# Editing a minibinder against a family 32 glycosyltransferase

How can a small protein cover scattered hydrophobic patches while also satisfying the charges and backbone groups between them? This site on a glycosyltransferase family 32 protein from Vibrionaceae poses that problem, with phenylalanines and leucines lying among loops and glutamates. All structures and outcomes described here are computed predictions rather than measurements, and real binding may differ.

Target sequence: MTKIPKIVHYCWFGGGELSPLNVACIETWEKLSGYKFILWNEENSPMDDIVVKHFYKKKQWAFVSDYVRLFALNKYGGVYLDTDIEVVSDIEPLLDNELFIAEEEQGKFNNCIFGSVPEHEVLSIGMDIMRGMVEKNKLLYSPEVITLAINQSEQEVTKLPKHTFFPYNPFDKESSSQLMFMDIRSDTYAIHHWAHSWGESVSFIERLGRLFSKLFGR

Starting binder, 68 residues: MIEIIDVDNISLSELRDRAKELLDKLKEDEEKIYIFRDKKGYYYIVKLFKSSDGDYYKLKLFYEKDLR

Predicted starting complex, target first:
């Protein structure tokens, strides 16, 4: 039996269609053998919580997910995965920790993938920080929230190097901006695909559509 | 020139393996774009670049129905 329970939590709010990237990434989660999977949505999440209510009303689904992942791990323990996480190999070796998380860049942690025992101090501190965001009408993105929570916690945190989950990061000058084959290492357990940063210019998307129309009879 | 490759239900792991094989055939400083057309209705646009500074691969995915 592992310290961190074999439970995978993921979020999808707002009722939108999963992207092809989301579907392709979720398919890789079959490599997580013997895990229970819990989807968090409007039907099973703490929708009456002041933080969730605030962001849900504003249709800010990412912030709803930022809070609900903390709630889920605080209640049940396990591992949280964003839907743009590709699993490369089973993360079971990471489950004998109190909380594991990787840096997206030096000094900045990202909980788009992380795991924790139930009631780890970081989780409640993170939820308290997010409550403060609502009360003060001041926004912090999830990497800032979790990094602050880690810095305030006295409980053990296993801090993993960037290549564990972030072999590339288009927002970090010290990282490869594109996925390079040499950056996928034997201890790269997952790859974050940065779905929100897949923005292309309107003209690129239009050119791609015209190309497909010519090539495929559309 | 864009090369089109038909596949049937390819995983990301398999796609990466195929991309590496294609990369090995590129010359130094060559860049090439491949479109993997999957029968399940996905297109994978794979951009490969062979370089002395490192080989890289860029991936975009689209549903067929979302192209206009």
């Amino acid at each position: 039996m592992t310290k961190i329970p074999k439970i995978v939590h993921y979020c999808w709010f707002g009722g939108g269609e999963l992207s092809p990237l989301n579907v392709a990434c979720i398919e890789t989660w079959e490599k997580l053998s013997g895990y229970k999977f819990i989807l968090w949505n409007e039907e099973n999440s703490p929708m009456d919580d002041i933080v969730v209510k605030h962001f849900y009303k504003k249709k800010q689904w990412a912030f709803v997910s930022d809070y609900v992942r903390l709630f889920a791990l605080n209640k049940y323990g396990g591992v949280y995965l964003d839907t743009d996480i590709e699993v490369v190999s089973d993360i079971e070796p990471l489950l004998d920790n109190e909380l594991f998380i990787a840096e997206e860049e030096q000094g900045k942690f990202n909980n788009c993938i992380f795991g924790s025992v139930p009631e780890h101090e970081v989780l409640s501190i993170g939820m308290d920080i997010m409550r403060g965001m609502v009360e003060k009408n001041k926004l912090l993105y999830s990497p800032e929230v979790i990094t602050l929570a880690i810095n305030q916690s006295e409980q053990e945190v296993t801090k993993l190097p960037k290549h564990t989950f972030f072999p590339y990061n288009p927002f970090d000058k010290e990282s490869s901006s594109q996925l390079m084959f040499m950056d996928i290492r034997s201890d790269t357990y997952a790859i974050h695909h940065w779905a929100h940063s897949w923005g292309e210019s309107v003209s690129f998307i239009e050119r791609l559509g015209r190309l497909f129309s010519k090539l495929f009879g559309r | 020139m864009i090369e089109i490759i038909d596949v049937d239900n390819i995983s990301l792991s398999e796609l990466r393996d195929r991309a590496k094989e294609l990369l090995d055939k590129l010359k130094e400083d060559e860049e090439k774009i491949y479109i993997f057309r999957d029968k399940k209705g996905y297109y994978y646009i794979v951009k490969l670049f062979k370089s002395s500074d490192g080989d890289y691969y860029k991936l975009k995915l689209f549903y067929e129905k979302d192209l206009r």

Each trial edits the incumbent, meaning the best binder so far. Residues belong to the binder unless identified as the target's.

## 1. Leu59Val + Leu67His

Leu59Val + Leu67His ranks lower than the starting design and is dropped. Leu59, on strand 4, only grazes target Trp198, while loop residue Leu67 rests against target Phe212. The variant cannot be placed reliably. A polar histidine may suit that hydrophobic patch poorly, but either edit could be responsible.

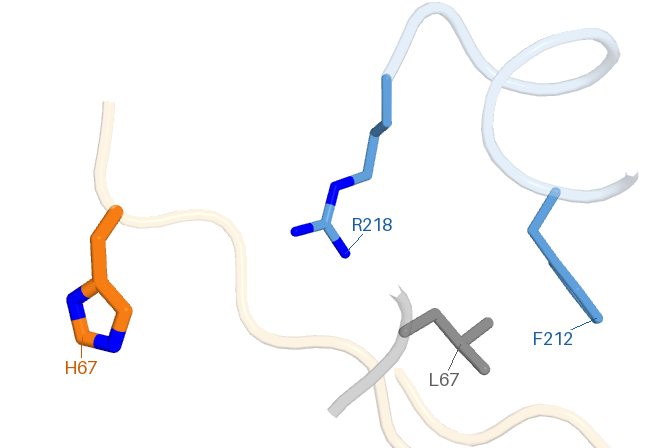
Leu67His on the incumbent's pose near target Phe212 and Arg218, with the old side chain gray, the new one orange and target residues blue. Here and below, any dashes link polar atoms that lie close in one sampled model; the text follows the consensus of the predictions, so the two can differ.

## 2. Tyr57Phe + Glu64Lys

Tyr57Phe + Glu64Lys is predicted to weaken binding, so the incumbent stays. Tyr57, on strand 4, lies against target Leu179 and Phe181, and loop residue Glu64 brushes target Arg218. Losing a hydroxyl or bringing a positive charge near arginine might be costly, though the variant has no dependable pose to inspect.

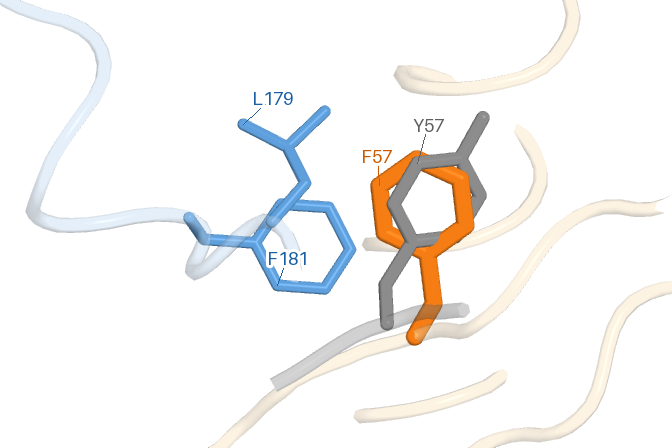
Tyr57Phe beside target Leu179 and Phe181.

## 3. Lys20Asp + Tyr63Phe

By the score, Lys20Asp + Tyr63Phe is far inferior. Lys20, on helix 1, leans on target Phe181. Tyr63, on strand 4, hydrogen-bonds to the backbone of target Leu18 and touches target Ser19 and Pro20. The new contacts are uncertain, but aspartate lacks lysine's long aliphatic stem and phenylalanine lacks the hydroxyl, so both edits may contribute.

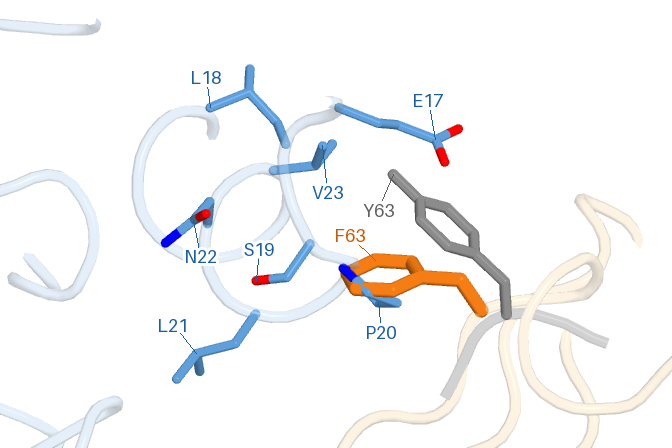
Tyr63Phe overlaid on the incumbent's pose, near target Leu18, Ser19 and Pro20.

## 4. Leu12Tyr + Tyr63Ile

Leu12Tyr + Tyr63Ile is predicted to destabilize the complex greatly. Leu12, on helix 1, nestles among target Ala24, Cys25, Thr28 and Glu86, where tyrosine may be too bulky. Isoleucine at 63 has no side-chain donor for target Leu18. Without a trustworthy pose, both explanations remain inferences.

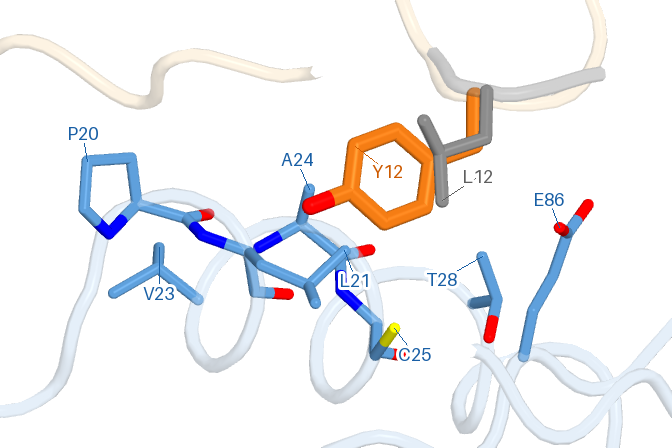
Leu12Tyr on the incumbent's pose, among target Ala24, Cys25, Thr28 and Glu86.

## 5. Leu61Ile

Leu61Ile ranks far higher and becomes the incumbent. Leu61, on strand 4, touches target Pro20, Leu21 and Trp198, and isoleucine keeps the first two. Elsewhere, Tyr42 gains contact with target Pro20, while Tyr63 loses its hydrogen bond and packing. These contacts do not explain so large a gain. Isoleucine branches at its beta carbon, a shape that favors strands, so it may steady the binder itself.

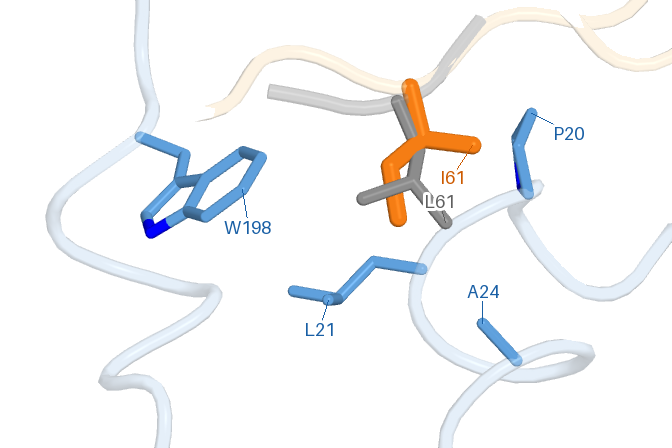
Leu61Ile with target Pro20, Leu21, Ala24 and Trp198.

## 6. Tyr43Gly + Tyr57Phe

With Tyr43Gly + Tyr57Phe, the design ranks far lower. Tyr43, on strand 3, covers target Phe212 and Phe216, whereas glycine makes no lasting contact. Phe57 keeps target Phe181 and adds packing and a backbone hydrogen bond with target Leu179, and Tyr63 regains its hydrogen bond. Glycine is the likelier culprit, since it strips hydrophobic cover and tends to loosen strands, but neither edit is isolated.

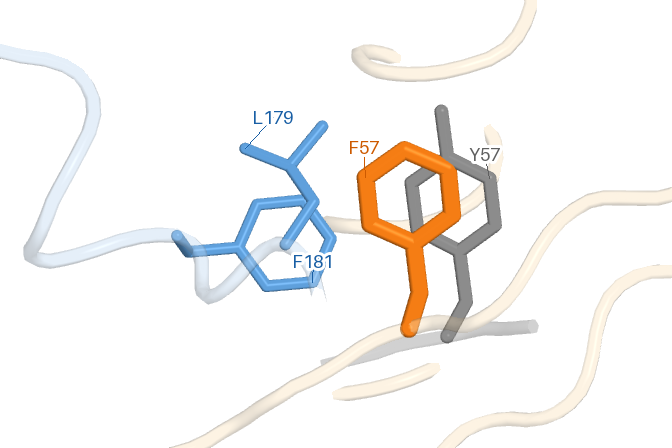
Tyr57Phe next to target Leu179 and Phe181.

## 7. Ala19Arg + Phe62Tyr

Ala19Arg + Phe62Tyr is predicted to weaken binding sharply. Ala19, on helix 1, just reaches target Phe181, and Phe62, on strand 4, skims target Pro20. The variant's placement is unresolved. Arginine may crowd the target's ring, or the added hydroxyl may lack a partner.

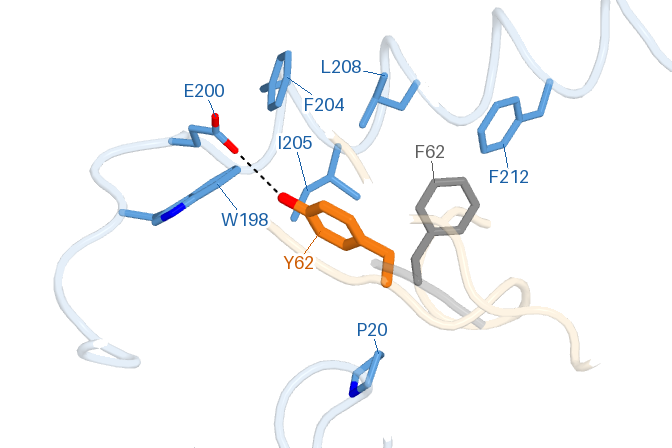
Phe62Tyr with target Pro20, Trp198, Phe204 and Leu208.

## 8. Leu12Tyr + Phe62Tyr

Leu12Tyr + Phe62Tyr is far inferior by the score. Leu12's fit against target Ala24, Cys25, Thr28 and Glu86, and Phe62's glancing contact with target Pro20, give way to an uncertain arrangement. Each edit has now appeared in two unfavorable pairs, which casts suspicion on both without separating their effects.

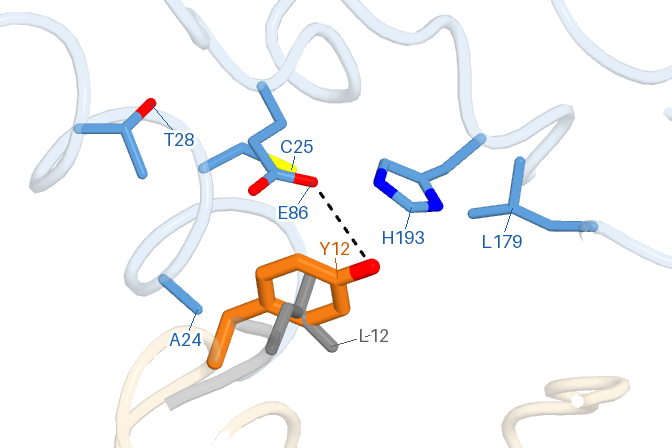
Leu12Tyr near target Ala24, Cys25, Thr28 and Glu86.

## 9. Leu26Phe + Arg68Glu

Leu26Phe + Arg68Glu is predicted to stabilize the complex, and both edits are carried forward. Neither loop position holds a steady target contact before or after. Elsewhere, Tyr57 gains a backbone hydrogen bond with target Leu179, and Tyr63 bonds to target Leu18 and touches target Ser19. The benefit seems indirect, perhaps acting through the binder's fold or overall charge.

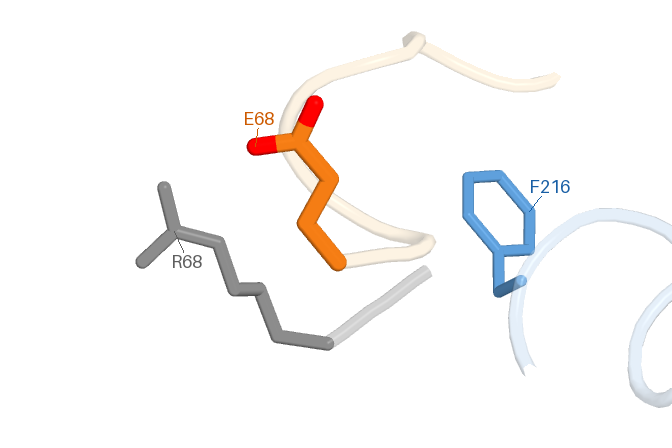
Arg68Glu with target Phe216, the earlier binder superposed on the new pose.

## 10. Tyr43Leu + Asp55Ala

Tyr43Leu + Asp55Ala ranks lower and is not kept. In this incumbent Tyr43 only brushes target Phe216, while its replacement settles against target Phe212. Position 55, on strand 4, keeps its backbone hydrogen bond with target Phe181. The contacts offer no clear reason for the decline.

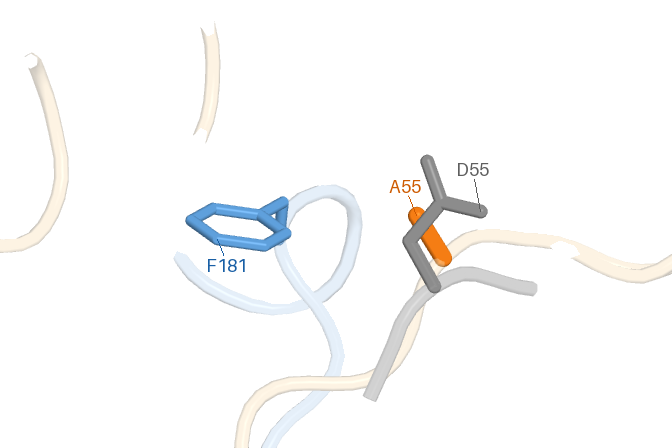
Asp55Ala beside target Phe181.

## 11. Tyr56Lys + Leu67Phe

For Tyr56Lys + Leu67Phe, the prediction is a much less stable complex. Tyr56, on strand 4, lies against target Met180, and Leu67 against target Phe212. No reliable pose emerges to show whether the new charge or the larger ring causes the trouble.

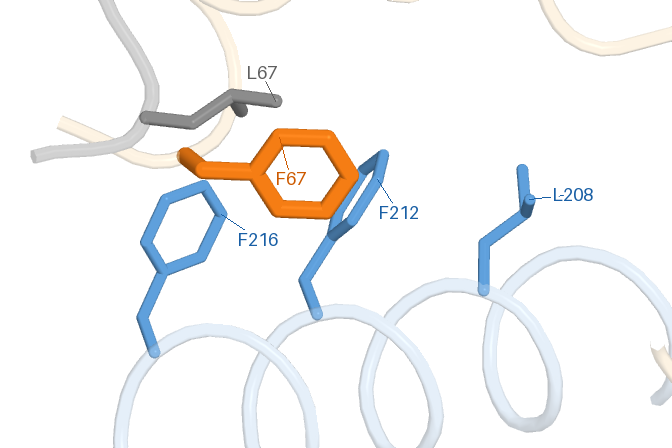
Leu67Phe superposed on the incumbent's pose, near target Leu208, Phe212 and Phe216.

## 12. Tyr56Lys

Tyr56Lys alone ranks far lower. The contact with target Met180 again gives way to an uncertain pose. Aromatic rings pair well with methionine, and a flexible, charged lysine is probably a poor substitute. This edit could account for the previous result, leaving the effect of Leu67Phe unknown.

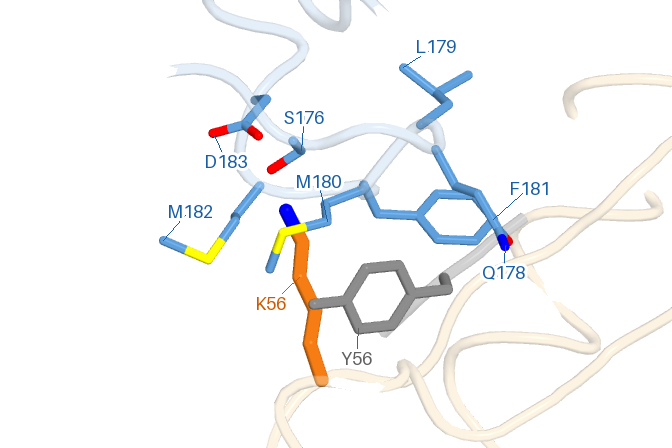
Tyr56Lys on the incumbent's pose, near target Gln178, Leu179 and Met180.

## 13. Asp55Pro

Asp55Pro is predicted to weaken binding greatly. Proline touches target Phe181 but loses the backbone hydrogen bond to it, and Tyr57's bond with target Leu179 also disappears. Proline has no amide hydrogen and restricts the backbone, so it probably disrupts strand 4's pairing with the target.

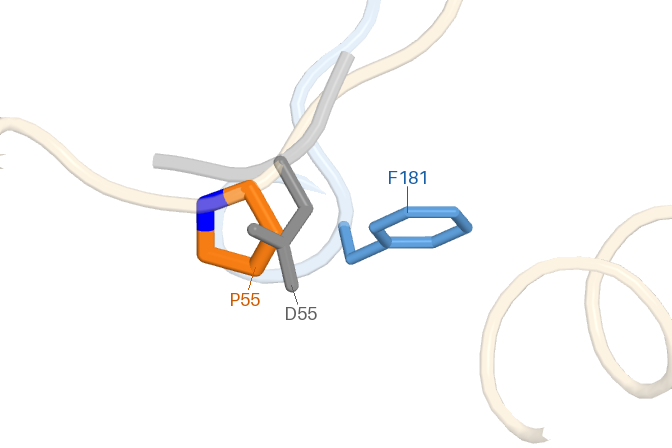
Asp55Pro next to target Phe181.

## 14. Leu23Val + Asp55Ala

Leu23Val + Asp55Ala is superior by the score and becomes the incumbent. Val23, on helix 1, retains leucine's contact with target Phe181. Ala55 keeps the backbone bond to that residue and now packs against it too, as do Ala19 and Leu48, while Ile61 reaches target Trp198. Smaller side chains may let the target's phenylalanine seat more snugly. Asp55Ala was also in trial 10's lower-ranked pair, so the credit goes to the combination.

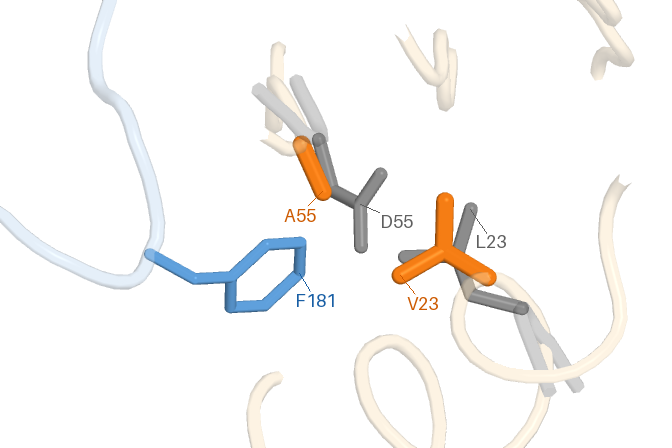
Asp55Ala and Leu23Val around target Phe181.

## 15. Tyr57Glu

Tyr57Glu is predicted to destabilize the complex severely. Glutamate preserves the backbone bond with target Leu179 and still touches target Leu179 and Phe181. However, Arg16 loses target Ile184, Ala19 loses target Phe181, and Tyr63 loses its hydrogen bond. Stripping water from a carboxylate beside hydrophobic residues is probably costly, even when its own contacts survive.

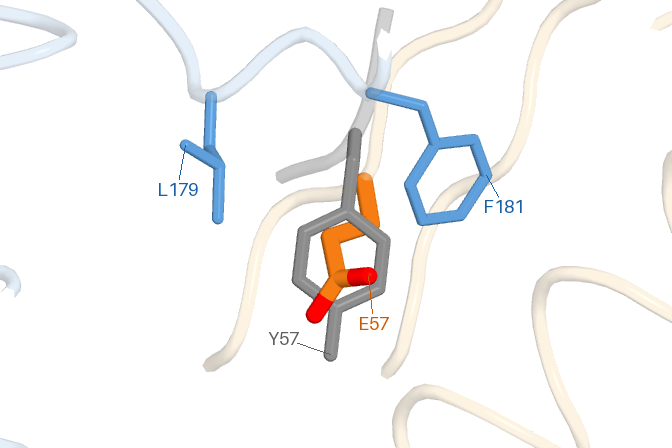
Tyr57Glu with target Leu179 and Phe181.

## 16. Lys20Tyr

Lys20Tyr ranks far lower than the incumbent. Lysine flanks target Phe181, while the tyrosine variant cannot be positioned with confidence. A rigid ring may not fit where a slender, flexible chain does.

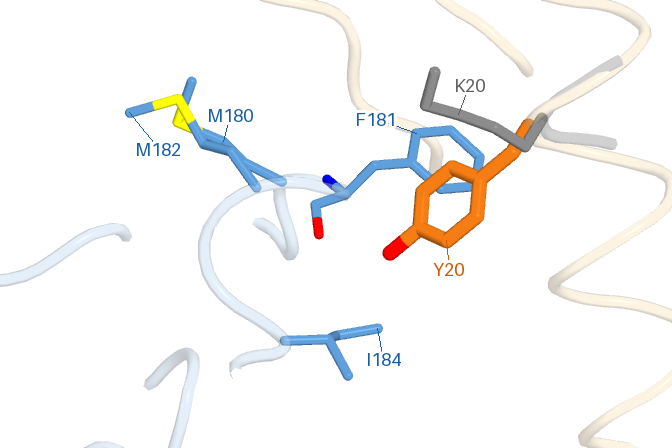
Lys20Tyr overlaid on the incumbent's pose, near target Met180, Phe181, Met182 and Ile184.

## 17. Lys20Glu

By the score, Lys20Glu is far inferior. Glutamate still touches target Phe181, but Arg16 no longer does. The new acid might draw that arginine away, as the two lie a helical turn apart. Together with the aspartate and tyrosine variants, this suggests that both lysine's shape and its charge matter.

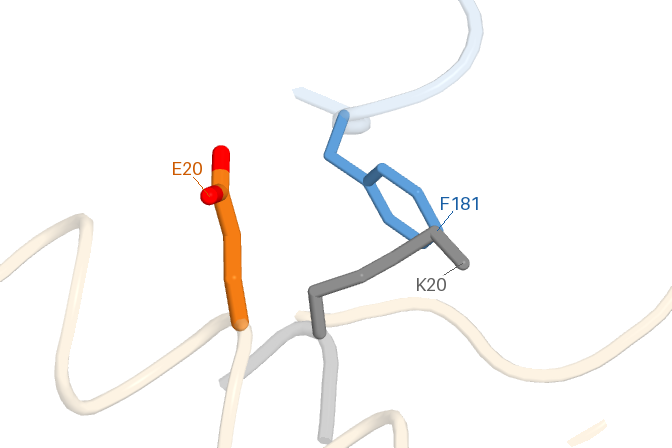
Lys20Glu beside target Phe181.

## The resulting design

The best design comes from trial 14 and ranks far higher than the start. It carries Leu23Val + Leu26Phe + Asp55Ala + Leu61Ile + Arg68Glu, and its interface is predicted with confidence.

Final sequence: MIEIIDVDNISLSELRDRAKELVDKFKEDEEKIYIFRDKKGYYYIVKLFKSSDGAYYKLKIFYEKDLE

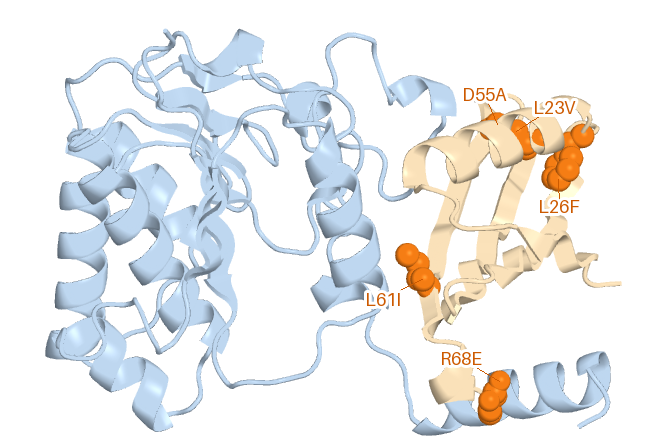
The final complex, with the target pale blue, the binder pale orange and side chains that differ from the start as orange spheres.

## What this target wants

The predictions favor a close-fitting pocket around target Phe181, lined by Ala19, Val23, Leu48, Ala55, Tyr57 and the long chains of Arg16 and Lys20. Beside it, they favor backbone hydrogen bonds from positions 55 and 57 to target Phe181 and Leu179, and a tyrosine at 56 against target Met180.

Around target Pro20, isoleucine is preferred to leucine at 61, the clearest single gain, while Tyr63 bonds to target Leu18. Leu12 sits against target Ala24 and Cys25. Hydrophobic side chains at 4, 35, 43, 45, 62 and 67 cover the target's helical face from Phe204 to Phe216. Modelled salt bridges join Arg16, Lys40, Lys65 and Glu68 to target Glu86, Glu27, Glu17 and Arg218, respectively, though none is tested alone.

Single edits argue against proline at 55, lysine at 56, glutamate at 57, and tyrosine or glutamate at 20. Paired edits warn, less conclusively, against glycine at 43, arginine at 19, tyrosine at 12 or 62, and replacing Tyr63.